# Substitutions in a minibinder against 5-carboxymethyl-2-hydroxymuconate isomerase

The surface in question was a stretch of loops and adjoining helices on 5-carboxymethyl-2-hydroxymuconate isomerase from Endozoicomonas. It mixed basic and acidic side chains with hydrophobic ones, and a helical minibinder of 74 residues was modelled against it.

Target sequence: MPHCIIEYSADIEQKYSIKELVSGIHQGALESGLFRAEDIKSRAFPCEYFQTAAPDQSFVHVTVRIMKGRTPAQKKGLSQKVLSAAEQIIPDVNILTVEILDIDTDSYSKRVVRKQCE

Starting binder: GRPLTPREEEAAFLEFSLVREDEFEEFYAAYTLRNAGDGGLSPAQQRAAEAAFRRERRPEFEAYKAEYRRRLNQ

Predicted starting complex, target first:
Amino acid sequence: MPHCIIEYSADIEQKYSIKELVSGIHQGALESGLFRAEDIKSRAFPCEYFQTAAPDQSFVHVTVRIMKGRTPAQKKGLSQKVLSAAEQIIPDVNILTVEILDIDTDSYSKRVVRKQCE
Amino acid sequence: GRPLTPREEEAAFLEFSLVREDEFEEFYAAYTLRNAGDGGLSPAQQRAAEAAFRRERRPEFEAYKAEYRRRLNQ
């Protein structure tokens, strides 16, 4: 944990690299100083079917799911860091939003496959 | 087999802390609050937090290294 989940209106692919968007948002989460680099996982999903207030209004929504234990100020700083990182990649996207969500740690499960060292 | 190299020890610690994510995350969040308040840790502070966790879990990590070494020898 954390998980950075990027949902975007698919039209933005015509102008912007989604690979760069994923990388920039991942780096923003890393630069928050709240997480170890090895724990961050990031991905993006196109919204092929979407509706907004106007034709051609594009959007990106980022959800960052984290384990509990961060303060409201730390979570606000995280959302602002991620927002700023995304703005640098997609300056012309109409609506950009970032949401920080604590997971229910009591129901969270994880499995790590142990690598053989080579 | 042989003793772990320094590189292999760092890989073992990374695996150890990933397997114990709940413990590590709780430790790291508490460390961050004590050392950076409502902010985040610098890169140097992040390394210090990992070192501190390693020290606090030293018996568990030494046992984990022995298991890790056995896997290298298989």

Every structure and outcome here came from computation, with nothing measured in an assay. The starting binder had no reliable placement on the target. Each trial was built on, and compared with, the best design so far, called the reference.

## Trial 1: R20Y and E21D

Our model estimated that R20Y with E21D did not change binding. The substitutions removed a positive charge from a binder loop and shortened the acid beside it in helix 2. Neither version docked reliably, so there were no contacts to interpret, and the starting design remained the reference.

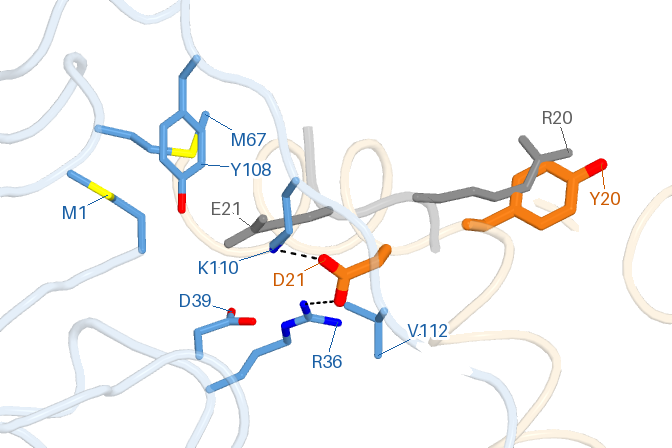
R20Y and E21D near target Met1, Arg36, Met67, Tyr108 and Lys110, with old side chains gray, new ones orange and target residues blue. Dashes in these pictures mark polar contacts in a single prediction; some don't hold up in repeat predictions, and the text doesn't count them.

## Trial 2: D22E

D22E, placed in the reference, shifted predicted binding favorably. The binder now had a credible pose, with its Glu22 in helix 2 grazing target Met67 and Thr105. An extra methylene may have given the acid useful reach, although such light contacts hardly explained the gain. D22E was carried forward.

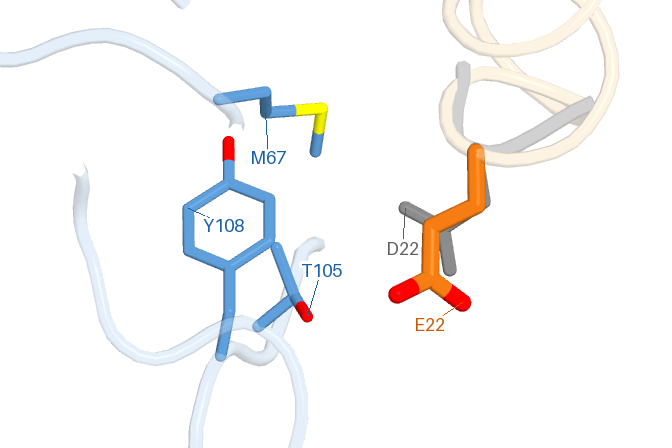
D22E with target Met67, Thr105 and Tyr108.

## Trial 3: G39F

Computationally, the binder carrying G39F bound comparably to the reference. This binder loop position hydrogen-bonded to target Gln74 through its backbone both before and after, an interaction that needs no particular side chain. Elsewhere, binder Glu50 gained a salt bridge to target Arg36, without a clear net benefit. The substitution was not kept.

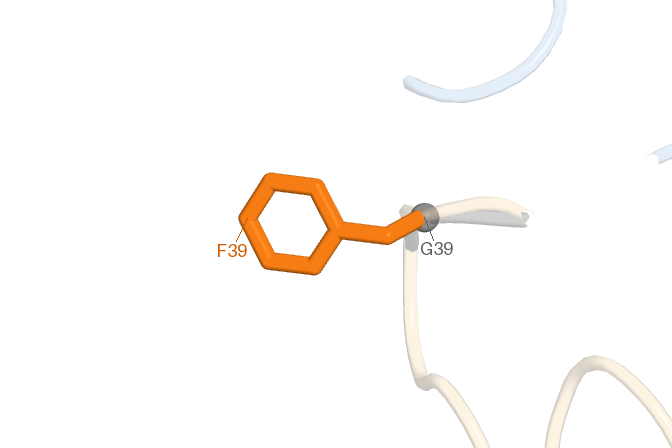
G39F, with no target residue close enough to be drawn.

## Trial 4: E25K

The model estimated that E25K greatly diminished binding. Binder Glu25, in helix 2, had packed against target Met67 and formed a salt bridge with Arg70, despite lying near the like-charged Asp39. With lysine, no dependable pose remained. Pairing with Arg70 apparently mattered more than relieving repulsion from Asp39, and the reference kept its glutamate.

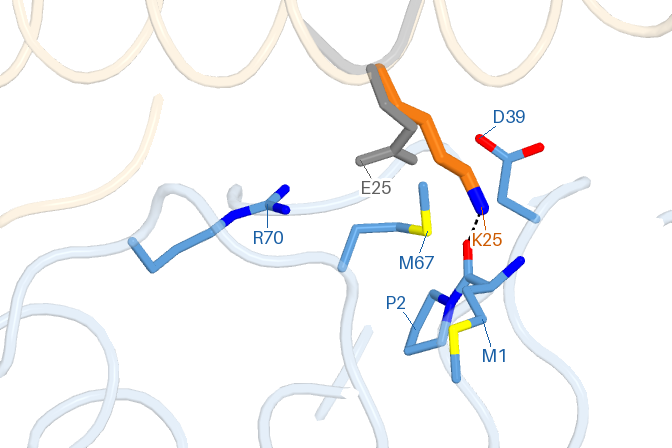
E25K with target Asp39, Met67 and Arg70.

## Trial 5: E15A, L18F and E25R

Together, E15A, L18F and E25R shifted predicted binding sharply for the worse. In binder helix 1, Glu15 had contacted target Arg114 and the Lys115 backbone, while Leu18 had contacted Lys110 and Val112. The variant could not be placed reliably and was dropped. Another charge reversal at binder position 25 was the likeliest cause, though the other substitutions could have contributed.

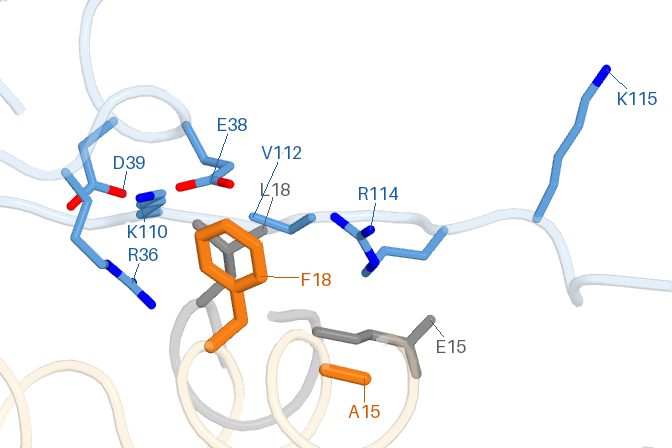
L18F and E15A with target Lys110, Val112, Arg114 and Lys115.

## Trial 6: F13L, Y28F and A29L

In the computation, the binder carrying F13L, Y28F and A29L bound far less favorably than the reference. Binder Phe13 had only brushed target Arg36, while in helix 2 Tyr28 had rested on target Phe35 and Ala29 on Gly69. The pose became uncertain, and all three were discarded. Leucine may have been too bulky where alanine fitted against the target's backbone, but this was not tested alone.

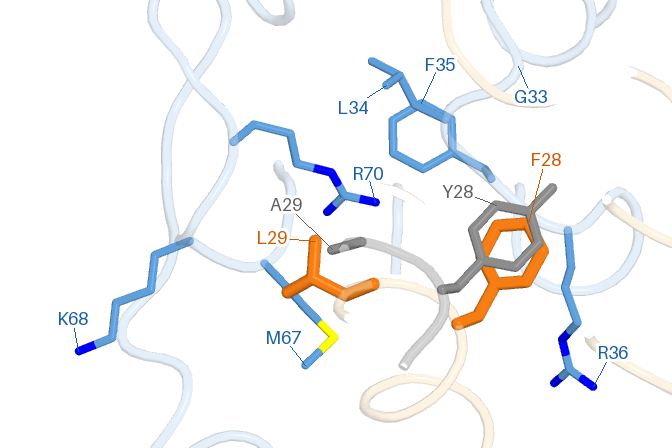
Y28F and A29L with target Leu34, Phe35, Arg36 and Arg70.

## Trial 7: L18F and R71Q

Our model estimated that L18F with R71Q boosted binding. Binder Phe18 gave up leucine's backbone hydrogen bond to target Lys110 but packed across Lys110, Arg111 and Val112. In helix 3, binder Arg71 had sat against the like-charged target Arg114, whereas glutamine hydrogen-bonded to it.

Binder Glu15 also gained a salt bridge to target Arg114, and the salt bridge to target Lys110 passed from binder Glu21 to Glu22. Broader packing and reduced repulsion were both plausible explanations, and both substitutions were carried forward.

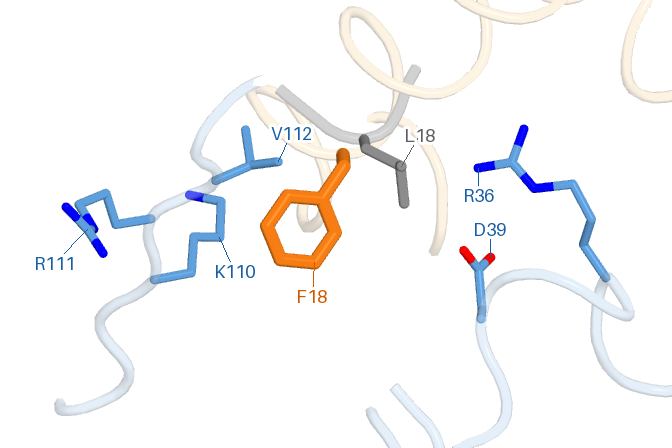
L18F with target Lys110, Arg111 and Val112.

## Trial 8: Y31F and Q71D

Adding Y31F and Q71D moved predicted binding in a favorable direction. Binder position 31 had no consistent target contact with either ring. Binder Asp71 replaced glutamine's hydrogen bond with packing and a salt bridge to target Arg114, and binder Glu15 gained contact with Val112. The new charge pair was the more natural explanation, although Y31F could have acted through the fold. Both joined the reference.

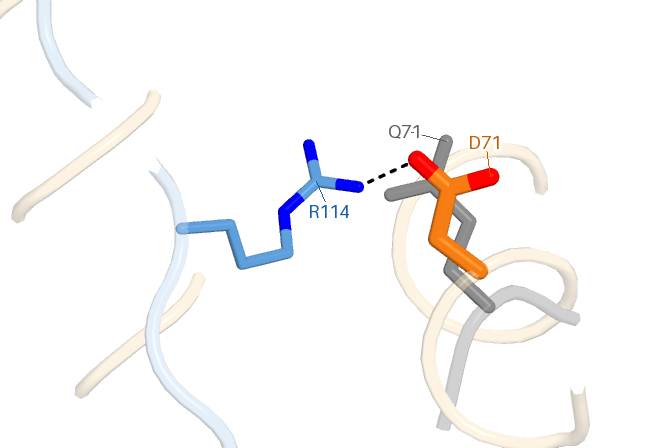
Q71D with target Arg114.

## Trial 9: F13E and E25M

Computationally, the binder carrying F13E and E25M bound much less well than the reference, and it lost its defined pose. F13E put a charge in place of a helix 1 ring that skimmed target Arg36. Methionine at binder position 25 might still have packed on target Met67, but could not form the Arg70 salt bridge. This fitted a need for the acid, without excluding harm from F13E. Neither was kept.

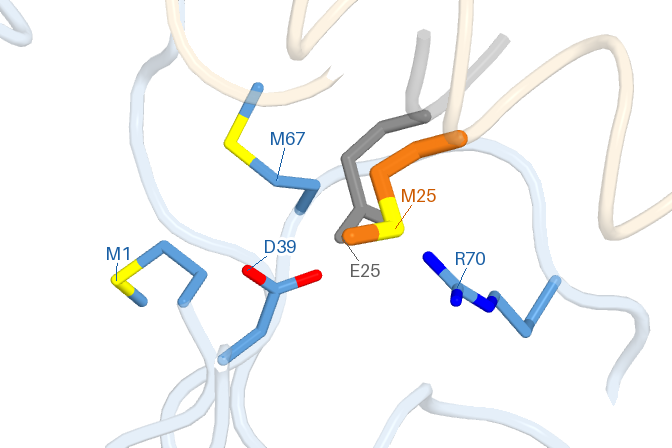
E25M with target Asp39, Met67 and Arg70.

## Trial 10: G40L

The model estimated that G40L severely weakened binding. Binder Gly40 lay in a loop, in light contact with target Ser32, Gly33 and Leu34, and with leucine the binder no longer docked convincingly. The site may have lacked room for a large side chain, or the loop may have needed backbone angles that favor glycine. Glycine stayed.

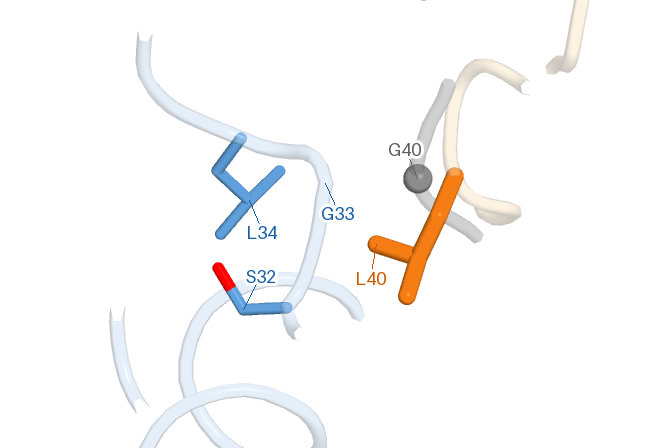
G40L with target Ser32, Gly33 and Leu34.

## Trial 11: Q46R

Q46R, placed in the reference, shifted predicted binding unfavorably. Binder Gln46, in helix 3, had grazed target Gly33 and Phe35, and arginine added only a faint contact with Leu30. Meanwhile, helix 1 contacts rearranged, with binder Leu14 leaving target Arg36 and binder Glu15 leaving Val112. The longer, charged side chain had no acidic partner and may have nudged the binder aside. It was not retained.

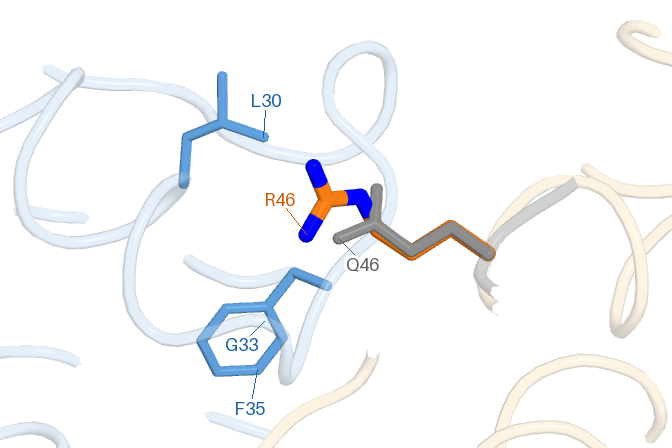
Q46R with target Leu30, Gly33 and Phe35.

## Trial 12: R7K, E22Y and E67W

In the computation, the binder carrying R7K, E22Y and E67W compared very poorly with the reference. Binder Glu22 had packed on target Met67 and paired with Lys110, whereas tyrosine merely brushed Met67 and Thr105. Binder Trp67 made fuller contact with target Arg114 than glutamate had, and binder position 7 stayed off the interface. Losing Glu22 was a plausible cause, though not an isolated one, and the reference stood.

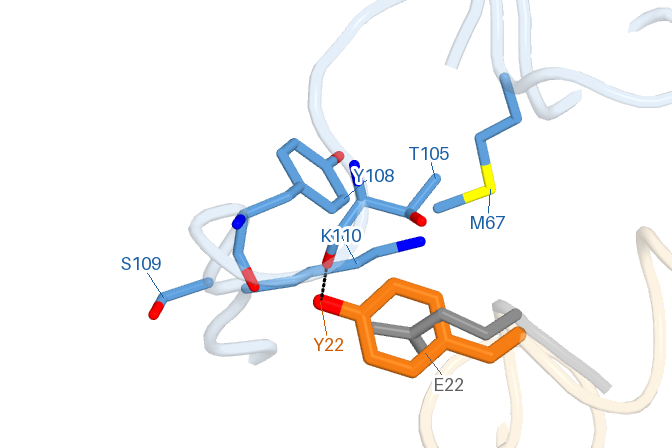
E22Y with target Met67, Thr105 and Lys110.

## Trial 13: E21D, E22D and Y64F

Our model estimated that E21D, E22D and Y64F greatly reduced binding, leaving no trustworthy pose. Binder Glu21 had hydrogen-bonded to target Tyr108 and the Met1 backbone while packing on Met67, Tyr108 and Lys110. Binder Tyr64 had made only glancing contact with target Arg114. The shorter acids probably lacked the necessary reach, and E22D also undid the favorable substitution of trial 2. All three were dropped.

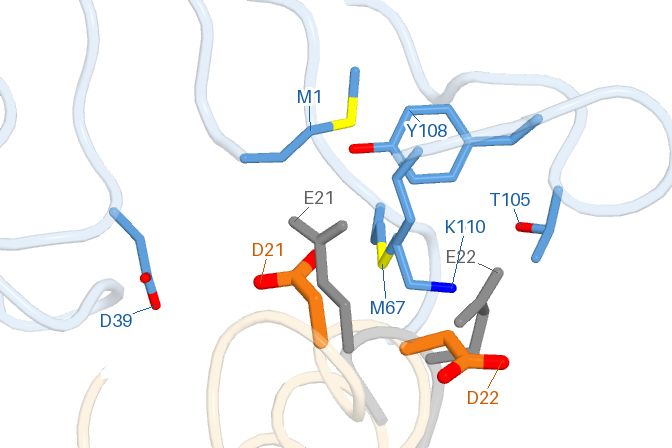
E21D and E22D, with the variant laid onto the earlier design's pose, near target Met1, Met67, Tyr108 and Lys110.

## Trial 14: R7A, F18L and E21D

Introducing R7A, F18L and E21D shifted predicted binding steeply downward. Binder position 7 again had no steady contact. Binder Leu18 recovered a backbone hydrogen bond to target Lys110 but lost the ring's packing on Lys110 and Val112. Binder Asp21 formed a salt bridge with Lys110 as Glu22 lost its own, and no longer reached target Met1, Met67 or Tyr108. Reduced reach at either position could explain the loss, and the variant was set aside.

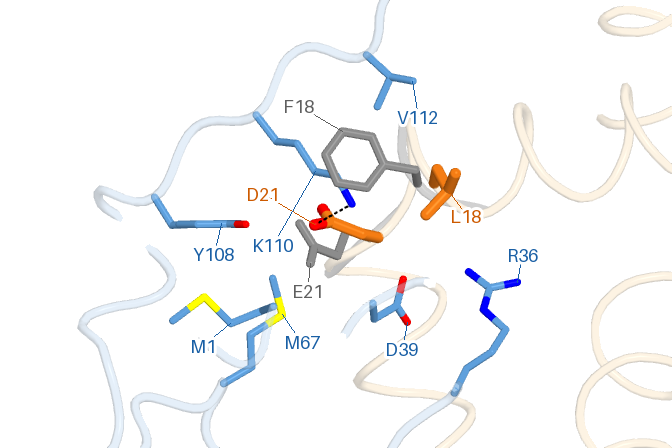
E21D and F18L with target Met1, Met67, Tyr108, Lys110 and Val112.

## Trial 15: E50T

Computationally, the binder carrying E50T bound about as well as the reference. Binder Glu50, in helix 3, had packed on target Arg36 and formed a salt bridge with it, while threonine made only slight contact. That charge pair therefore seemed to contribute little overall. The reference kept Glu50.

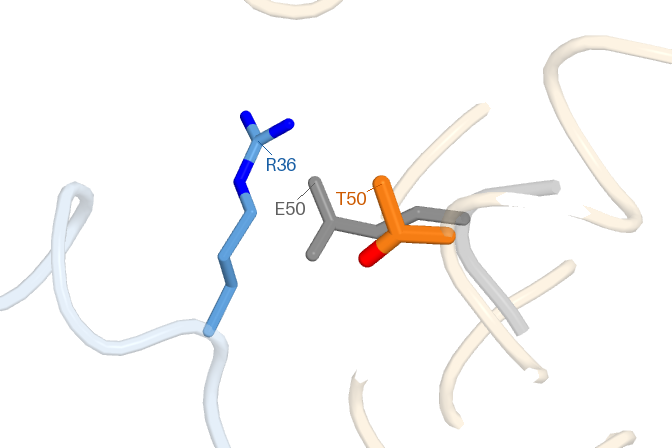
E50T with target Arg36.

## Trial 16: F24Y and E67T

The model estimated that F24Y with E67T diminished binding. Binder position 24, in helix 2, packed on target Arg36 with either ring, and binder position 67 still grazed target Arg114. Binder Glu15 lost contact with target Val112, and binder Glu50 lost the salt bridge that had seemed dispensable in trial 15. The contacts offered no clear explanation, and neither substitution was kept.

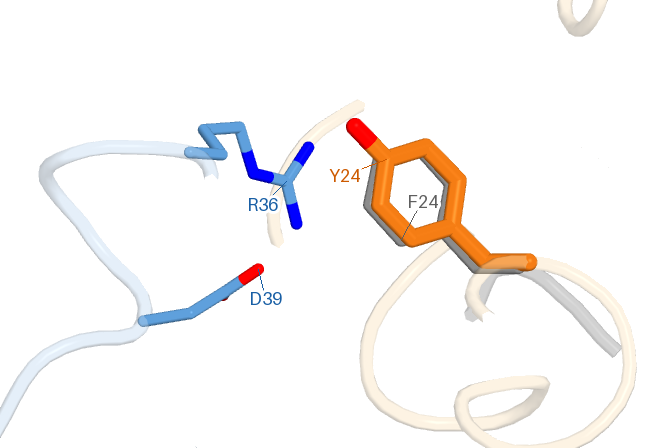
F24Y with target Arg36 and Asp39.

## Trial 17: R7K and D38Y

R7K and D38Y, added to the reference, shifted predicted binding strongly for the worse. Binder position 7 remained off the interface. In the binder loop, Asp38 had hydrogen-bonded to target Thr71 and packed on Ala73. Tyrosine packed on both but lost that bond, and the backbone bond from binder Gly39 to target Gln74 also disappeared. Bulk seemed a poor replacement for these polar contacts, though D38Y was not tested alone. The pair was discarded.

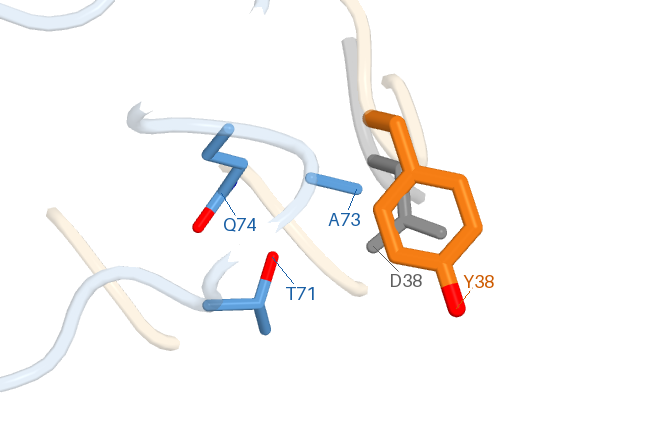
D38Y with target Thr71, Ala73 and Gln74.

## Trial 18: S17T, Y28F and G39F

In the computation, the binder carrying S17T, Y28F and G39F bound more favorably than the reference. Binder Thr17 preserved serine's hydrogen bond to target Arg36. Binder Phe28 still packed on Arg36 but left target Leu34 and Phe35, while binder Phe39 traded a backbone bond to target Gln74 for light contact with Leu34 and Gln74.

Binder Gln46 gained hydrogen bonds to the backbone of target Gly33 and Phe35, suggesting a better seating against that loop. No single substitution could be credited, and all three were kept.

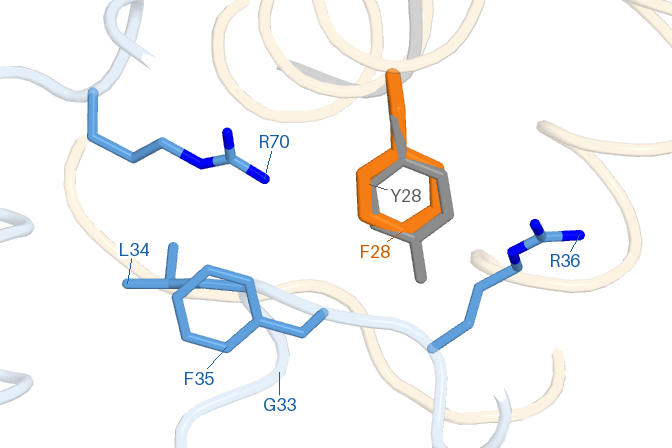
Y28F with target Leu34, Phe35 and Arg36.

## The final design and what the predictions favored

The best design combined S17T, L18F, D22E, Y28F, Y31F, G39F and R71D. It had a confidently modelled interface and was predicted to bind far better than the start.

Final binder: GRPLTPREEEAAFLEFTFVREEEFEEFFAAFTLRNAGDFGLSPAQQRAAEAAFRRERRPEFEAYKAEYRRDLNQ

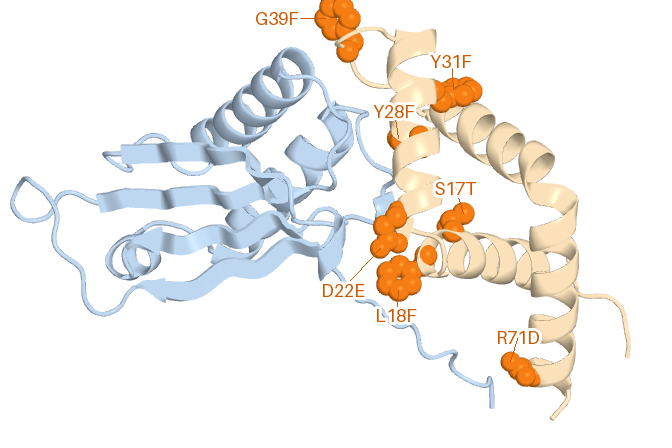
The final complex, with the target pale blue, the binder pale orange and side chains that differ from the start as orange spheres.

The predictions favored long acidic side chains along binder helix 2. Glu21 reached target Met1, Tyr108 and Lys110, Glu22 lay against Met67, and Glu25 paired with Arg70. Target Arg114 was best served by acids at binder positions 15 and 71, and target Val112 by a ring at position 18. Around target Arg36, the favored design placed binder Phe24, Phe28 and the hydroxyl of Thr17, while the salt bridge from Glu50 appeared optional.

Toward the other end of the interface, the predictions favored binder Asp38 against target Thr71, and Gly40 and neutral Gln46 beside the target's Gly33 loop. The clearest things to avoid were a positive charge at binder position 25 or 46, a large side chain at 40, and shortening Glu22. On evidence from combined substitutions, they also argued against shortening Glu21, adding bulk at 29 or 38, and setting a positive charge against target Arg114.